The target is Ste50 from Saccharomyces cerevisiae, an adaptor protein in MAP kinase signalling. The sequence used here may cover just one domain.

Target sequence: GSHMNNEDFSQWSVDDVITWCISTLEVEETDPLCQRLRENDIVGDLLPELCLQDCQDLCDGDLNKAIKFKILINKMRDSKLEWKD

The site is a mostly helical surface where hydrophobic side chains lie among charged and polar ones. The binder is a helical minibinder of 94 residues.

Starting binder: SKKEEERELKKQTLRVILEDLRFNGGEKSREKFDRIYELVTKAAGVEPVQDEGALKRLLRMLIKNPKLMDVVIEELKKYDKFKNVAKELMKLGQ

Co-folded model of the target and the binder:
């Protein structure tokens, strides 16, 4: 549904994913990334499965944007313990 | 602070790149990961055990000794895909 739960991204619809992208990447809904997410039906539980190349394709080849997107996905997924002592 | 944010961005960027090299680019990409891993383990004074845990151990080494990130970044400058990102990473957290 349209309900956002930052801790339960696996339940996010495509619209929830897009809303999250707009707020965290500071893009407009008309941004090509948002269009690509909708075109490819990228729901919340698919986000952890996107490799960097997938992110780059969604960002129309923009590697810097893709890395930022992948960093946000990683932080959402498991970030607390991966880099912390 | 801005410098702390830049250091965190450097760390997270390297995680993304290293994960990609290890898992997502085929044999040539894997060979680049292996070379970086060997360089970092040599600088850290440990043997480069090449198994399923190599990425996790590499990331842990970078966390424990952030100066090892410079070893990774210098090697990434040799790779067409990542050379511009690597040059920008050199500037972060100065």
């Amino acid at each position: 549904g349209s309900h956002m739960n930052n801790e339960d991204f696996s339940q996010w619809s495509v619209d929830d994913v897009i809303t999250w992208c707009i707020s965290t990447l500071e893009v407009e809904e008309t941004d090509p990334l948002c269009q690509r997410l909708r075109e490819n039906d990228i729901v919340g539980d698919l986000l952890p499965e996107l490799c960097l190349q997938d992110c780059q394709d969604l960002c129309d080849g923009d590697l810097n944007k893709a890395i930022k997107f992948k960093i946000l996905i990683n932080k959402m997924r498991d970030s607390k313990l991966e880099w912390k002592d | 602070s801005k410098k702390e944010e830049e250091r965190e961005l450097k760390k997270q960027t390297l995680r993304v790149i290293l994960e990609d090299l290890r898992f997502n680019g085929g044999e040539k990409s894997r060979e680049k990961f292996d070379r970086i891993y060997e360089l970092v383990t040599k600088a850290a004074g440990v043997e480069p055990v090449q198994d399923e845990g190599a990425l996790k151990r590499l990331l842990r080494m970078l966390i424990k000794n952030p100066k090892l990130m410079d070893v990774v970044i210098e090697e990434l400058k040799k790779y067409d895909k990542f050379k511009n990102v690597a040059k920008e990473l050199m500037k972060l957290g100065q």

At the start, the binder's first helix lies across target L52, I67, K70 and I71, and its R15 forms a salt bridge with target D78. Helix 5 covers target L63, while helices 1 and 3 both meet target W83. All structures here are predicted, and every binding outcome is computed from them rather than measured. Each trial mutates the best design so far, called the incumbent.

## Trial 1: T13->I/E19->Y

Both mutations are in binder helix 1, where T13 rests against target I67 and E19 grazes target K70 and N74. In the modelled complex, the variant binds less favorably than the incumbent and is dropped. I13 still meets I67, Y19 finds no steady partner, and binder R15 draws away from target N74 and R77. Either mutation could be responsible.

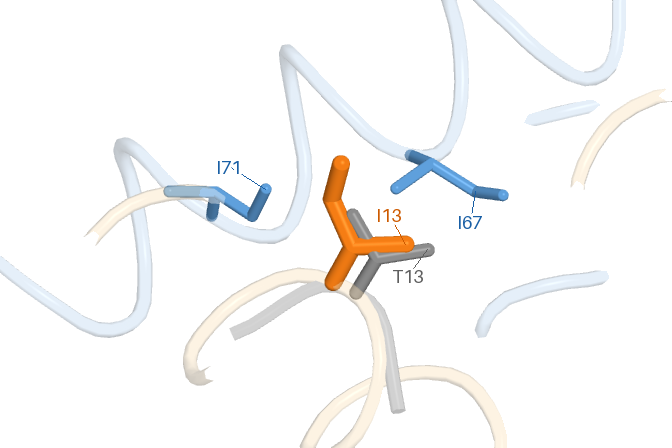
T13->I beside target I67 and I71, with the old side chain gray, the new one orange and target residues blue. In every panel, a dashed line is a polar contact in that particular model; a bond that most other predictions lack is treated as absent in the text.

## Trial 2: E19->W

Binder E19, at the edge of target K70 and N74, now changes alone. The binder with E19->W is predicted to underperform the incumbent. The tryptophan makes no lasting contact, and binder R15 again leaves N74. An aromatic ring may suit this positively charged neighbourhood less well than a carboxylate does.

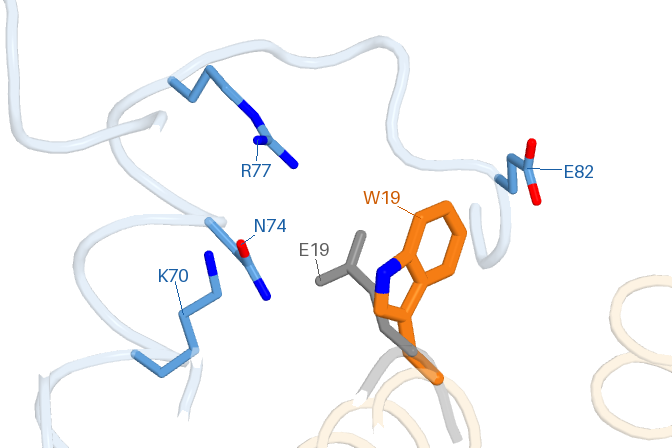
E19->W with target K70, N74, R77 and E82.

## Trial 3: L59->I

L59, in binder helix 3, leans on target W83. Scoring L59->I suggests unchanged predicted binding, so the incumbent stays. Isoleucine loses the W83 contact and binder R15 loses target N74, which implies that neither contact is essential.

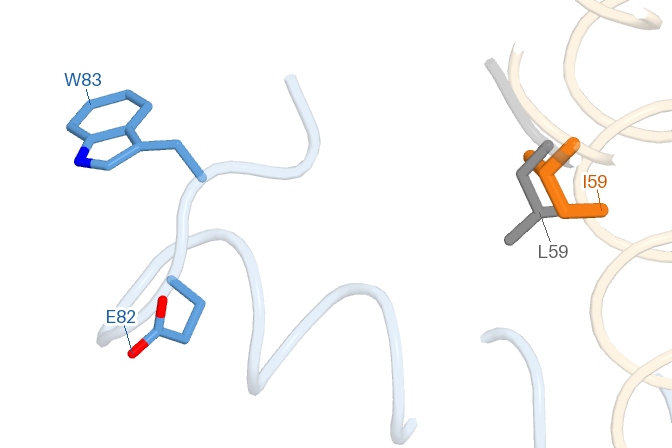
L59->I near target E82 and W83.

## Trial 4: L9->I/I17->K

In binder helix 1, L9 brushes target I71 and I17 brushes target I67. With L9->I/I17->K, the predicted complex weakens sharply, and the binder can no longer be placed reliably. A lysine beside the hydrophobic patch could be costly to bury or could disturb the binder's fold, but its effect is not separated from that of L9->I.

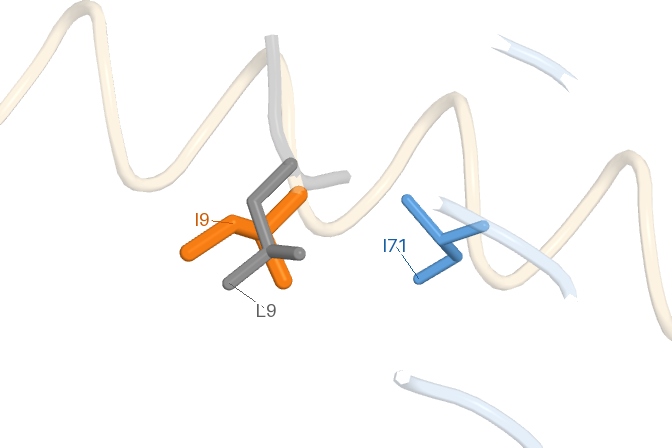
L9->I beside target I71.

## Trial 5: Q12->E/Y79->L

Binder Q12, in helix 1, lies against target I71, while the loop residue Y79 has no steady target contact. In the Q12->E/Y79->L variant, the binder's computed hold on the target is stronger, and both mutations enter the incumbent. E12 keeps the I71 contact and L79 stays off the target, so the contacts do not explain the gain. Attraction between E12 and nearby target K75 is one possibility, and an effect of L79 within the binder is another.

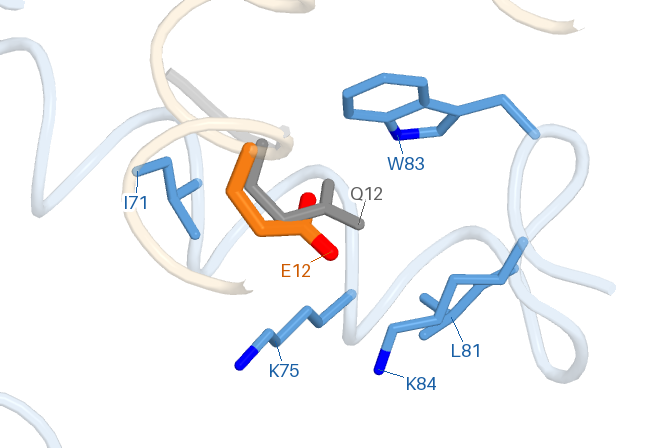
Q12->E with target I71, K75, L81, W83 and K84.

## Trial 6: K56->D

K56 sits in binder helix 3 without a stable partner on the target. In the modelled complex, the K56->D variant binds about as favorably as the incumbent and is not kept. Aspartate finds no partner either, which probably explains why reversing the charge matters little.

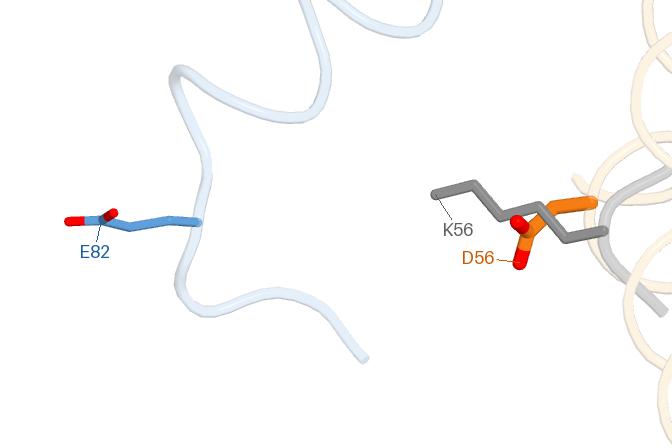
K56->D near target E82.

## Trial 7: E31->K

E31, in binder helix 2, lies away from the interface. The binder with E31->K is predicted to match the incumbent, which stays. K31 is also out of contact. Elsewhere, binder R15 and L59 both let go of target W83, a hint that this ring contributes little.

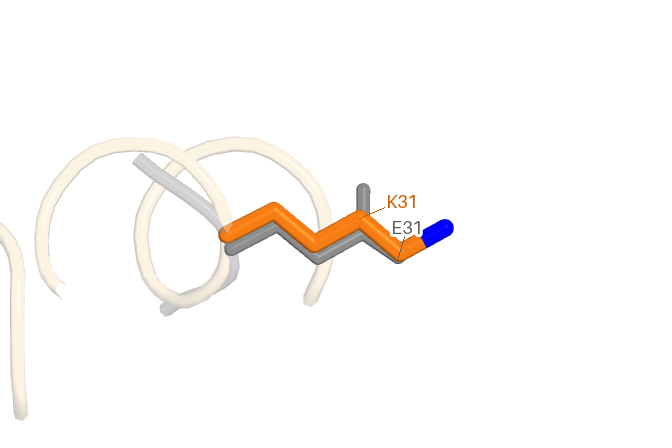
E31->K, with no target residue close enough to draw.

## Trial 8: N24->I/E88->S

Binder N24 sits in a loop against target C51, and E88 in helix 5 just reaches target N64. Scoring N24->I/E88->S suggests poorer predicted binding. I24 keeps the C51 contact, while S88 falls short of N64. The loop may prefer asparagine, or the glutamate may be useful, and the pair leaves this unresolved.

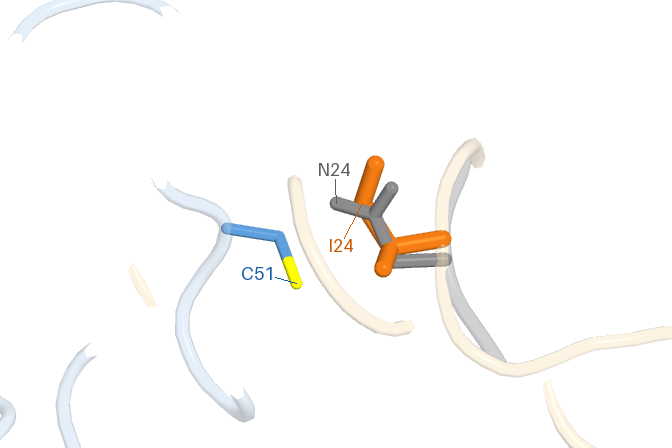
N24->I beside target C51.

## Trial 9: E8->R/L59->A

E8 in binder helix 1 has no steady target contact, and binder L59 rests on target W83. Owing to E8->R/L59->A, the modelled complex weakens. Neither new residue engages the target, and binder R15 slips off target N74. The same contacts vanish without penalty with L59->I, so the cause may instead be the added positive charge or a cavity that alanine leaves in the binder.

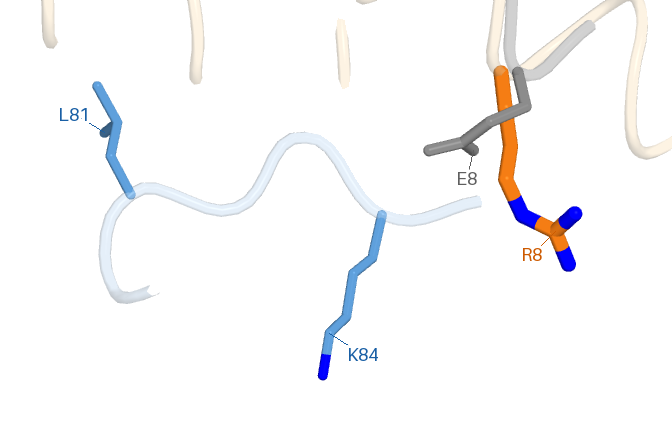
E8->R near target L81 and K84.

## Trial 10: E8->A/V16->A

Binder E8 is clear of the target, whereas V16, further along helix 1, nestles among target L52, K70 and I71. In the E8->A/V16->A variant, the binder's predicted hold is weaker. A8 stays out of contact and A16 retains only K70. Binder E19 gains salt bridges to target K70 and R77, and binder K81 a hydrogen bond to target Q53, but these do not make up the loss. Reduced hydrophobic packing at position 16 is the likely cause, though that mutation is not isolated.

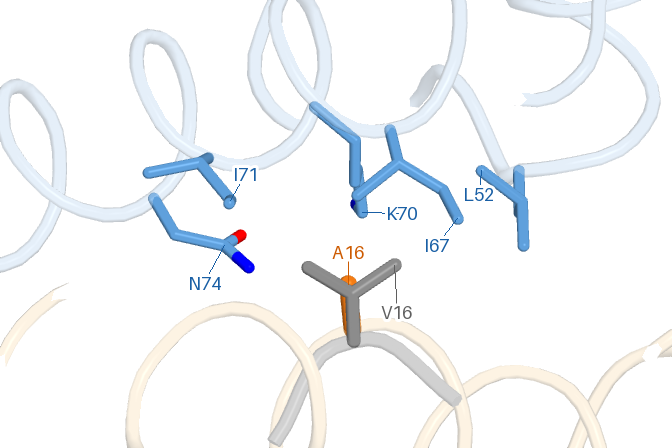
V16->A among target L52, I67, K70, I71 and N74.

## Trial 11: F82->L

F82, in binder helix 5, spans target L52 and L63. In the computed complex, the F82->L variant binds less favorably than the incumbent. Leucine only skims L63 and misses L52, although binder E12 gains a salt bridge to target K75. The phenyl ring's reach seems necessary to cover both target leucines.

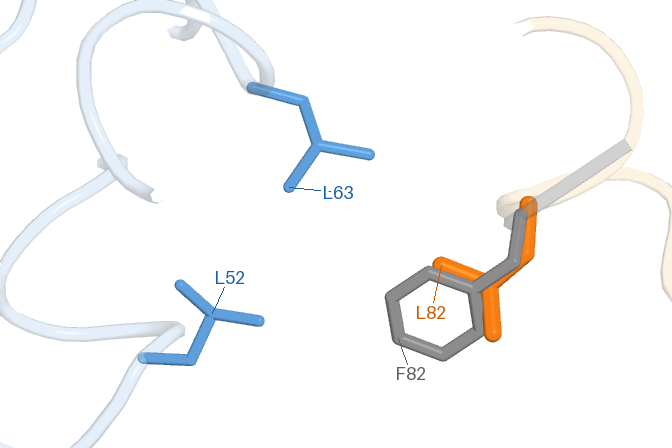
F82->L with target L52 and L63.

## Trial 12: K11->R

K11, in binder helix 1, lies against target W83. The binder with K11->R is predicted to outbind the incumbent and replaces it. R11 itself has no steady target contact, and binder L59 also leaves W83, while binder E12 forms a salt bridge with target K75. The benefit therefore looks indirect, perhaps a small shift that favors this ion pair while preserving the helix 5 packing that F82->L gives up.

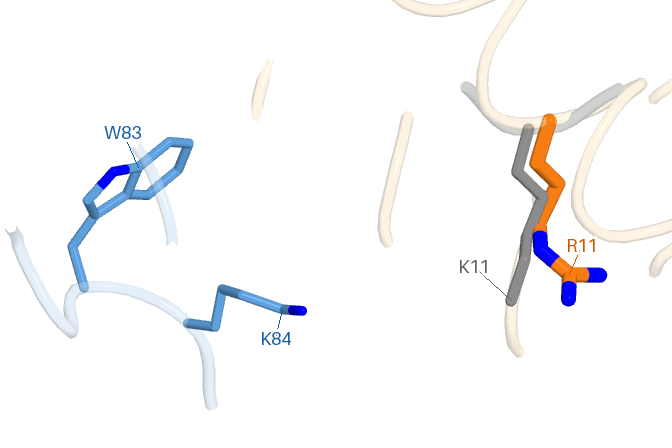
K11->R near target W83 and K84.

## Trial 13: V16->F

In the current incumbent, binder V16 is surrounded by target L52, I67, K70 and I71. Scoring V16->F suggests much poorer predicted binding, and no dependable bound arrangement emerges. The ring is probably too large for the space that valine fills, keeping helix 1 from settling onto the target.

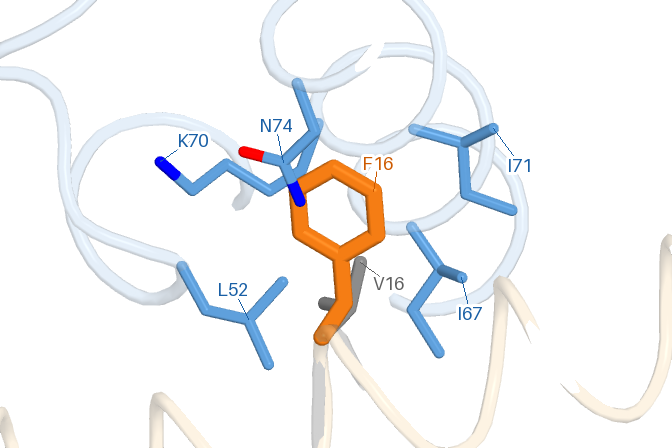
V16->F laid onto the earlier design's pose, among target L52, I67, K70, I71 and N74.

## Trial 14: L9->Y

Binder L9 makes only glancing contact with target I71. With L9->Y, the modelled complex holds about as well as before, and the incumbent is retained. Tyrosine sits more fully against I71, but extra packing at this edge of the site apparently adds little.

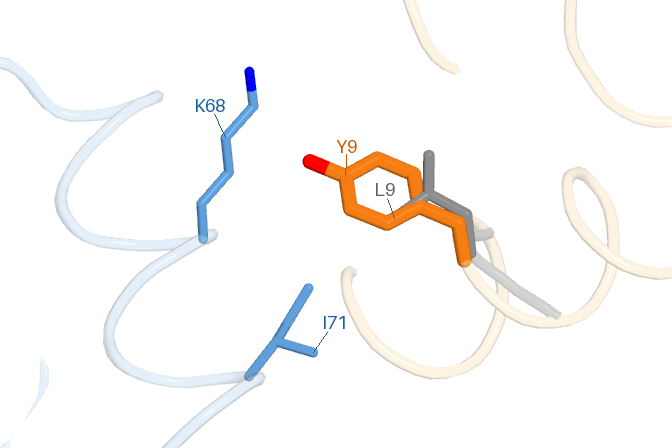
L9->Y beside target K68 and I71.

## Trial 15: V49->E/F82->Y

V49 lies in a binder loop off the interface, and binder F82 covers target L52 and L63. In the V49->E/F82->Y variant, the binder's hold is expected to be weaker. Y82 still touches both leucines and E49 makes no steady contact, but the salt bridge from binder E12 to target K75 is lost. A hydroxyl may be unwelcome on this nonpolar patch, although V49->E could also contribute.

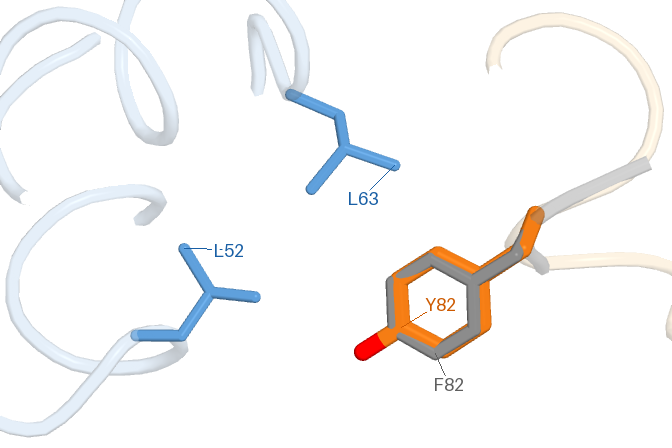
F82->Y with target L52 and L63.

## Trial 16: T13->S/F82->Y

The same mutation of binder F82, over target L52 and L63, is now paired with one at T13, which rests on target I67. In the predicted complex, the variant binds less favorably than the incumbent. S13 only grazes target I67 and I71, and Y82 keeps L63 alone. Binder E12 and R15 lose target K75 and N74, respectively. Both tyrosine variants fall behind, which casts suspicion on the hydroxyl, but losing threonine's methyl group may matter too.

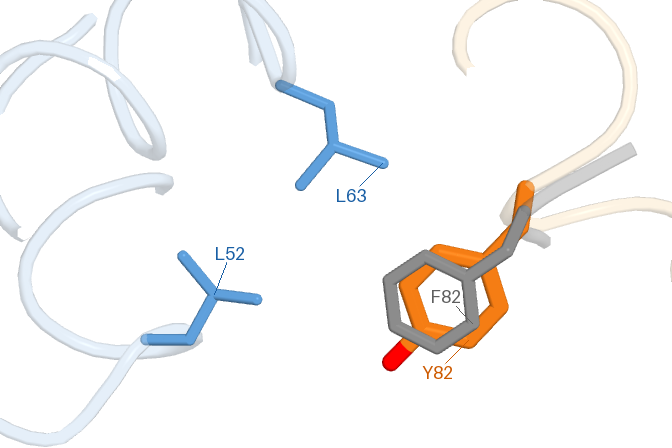
F82->Y beside target L52 and L63.

## Trial 17: K28->E

K28, in binder helix 2, does not engage the target. The binder with K28->E is computed to match the incumbent and is not carried forward. Glutamate is likewise out of contact, probably too distant for its charge to count.

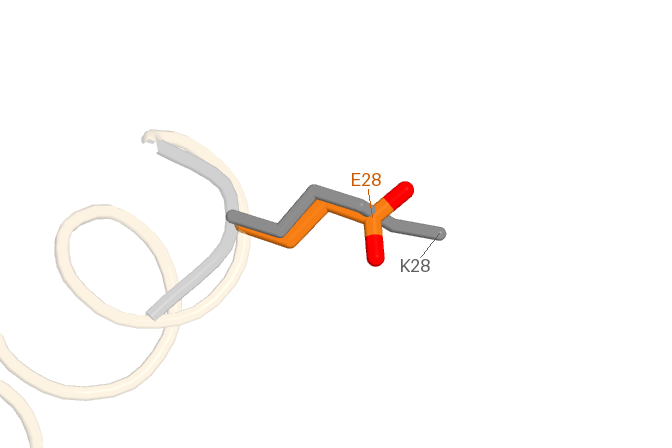
K28->E, with no target residue near enough to show.

## Trial 18: K32->Q/E74->K

Binder K32 in helix 2 and E74 in helix 4 both lack steady target contacts. Scoring K32->Q/E74->K suggests no change in predicted binding, and the incumbent stands. Neither replacement reaches the target, which likely accounts for the tolerance.

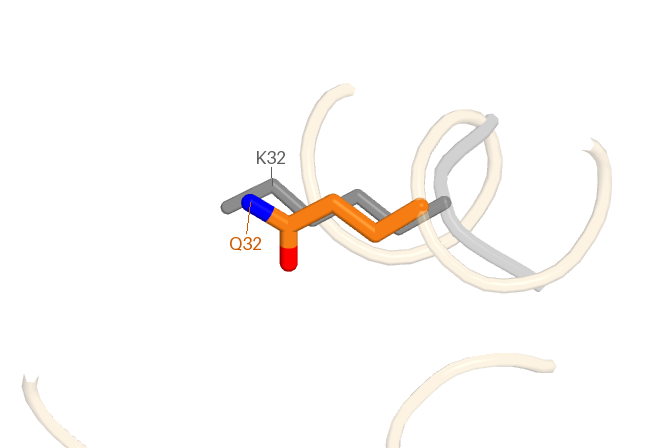
K32->Q, with no target residue within drawing range.

## The final design

The best design is the one from trial 12, carrying K11->R/Q12->E/Y79->L. It is predicted to bind far better than the starting design, and its interface is modelled with confidence.

Final binder: SKKEEERELKRETLRVILEDLRFNGGEKSREKFDRIYELVTKAAGVEPVQDEGALKRLLRMLIKNPKLMDVVIEELKKLDKFKNVAKELMKLGQ

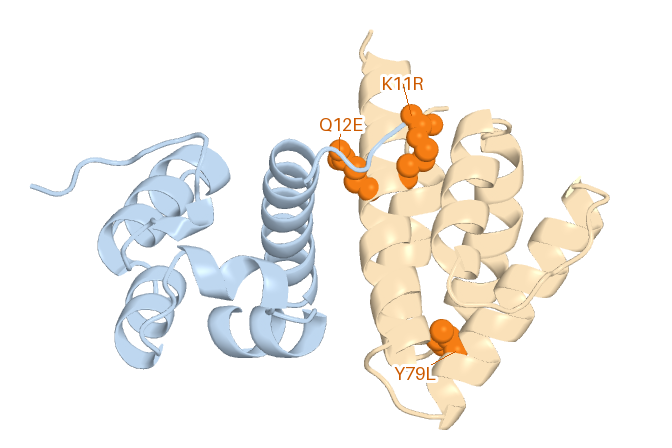
The whole final complex, with the target pale blue, the binder pale orange and the side chains that differ from the start as orange spheres.

## What this target wants

The predictions favor a close hydrophobic fit over target L52, L63, I67 and I71. Binder position 16 does best with valine: phenylalanine is strongly disfavored, and alanine, tried only in a pair, gives up packing. Position 82 does best with phenylalanine spanning the two target leucines. Binder T13, I17 and V85 surround target I67, while binder D20, N24 and K81 meet target L52, C51 and L63, respectively.

Beside this core, the favored design pairs binder E12 with target K75 and binder R15 with target D78. Arginine is preferred to lysine at binder position 11, apparently indirectly, and the benefit of E12 cannot be separated from that of L79. Contact with target W83 appears dispensable, and the charge changes tried in binder helices 2, 3 and 4 make little predicted difference.

The predictions argue against resizing binder V16, shrinking F82 or putting an aromatic ring at position 19. Less certainly, since the evidence comes from paired mutations, they also discourage a charge at position 17, a hydroxyl at position 82 and replacing T13.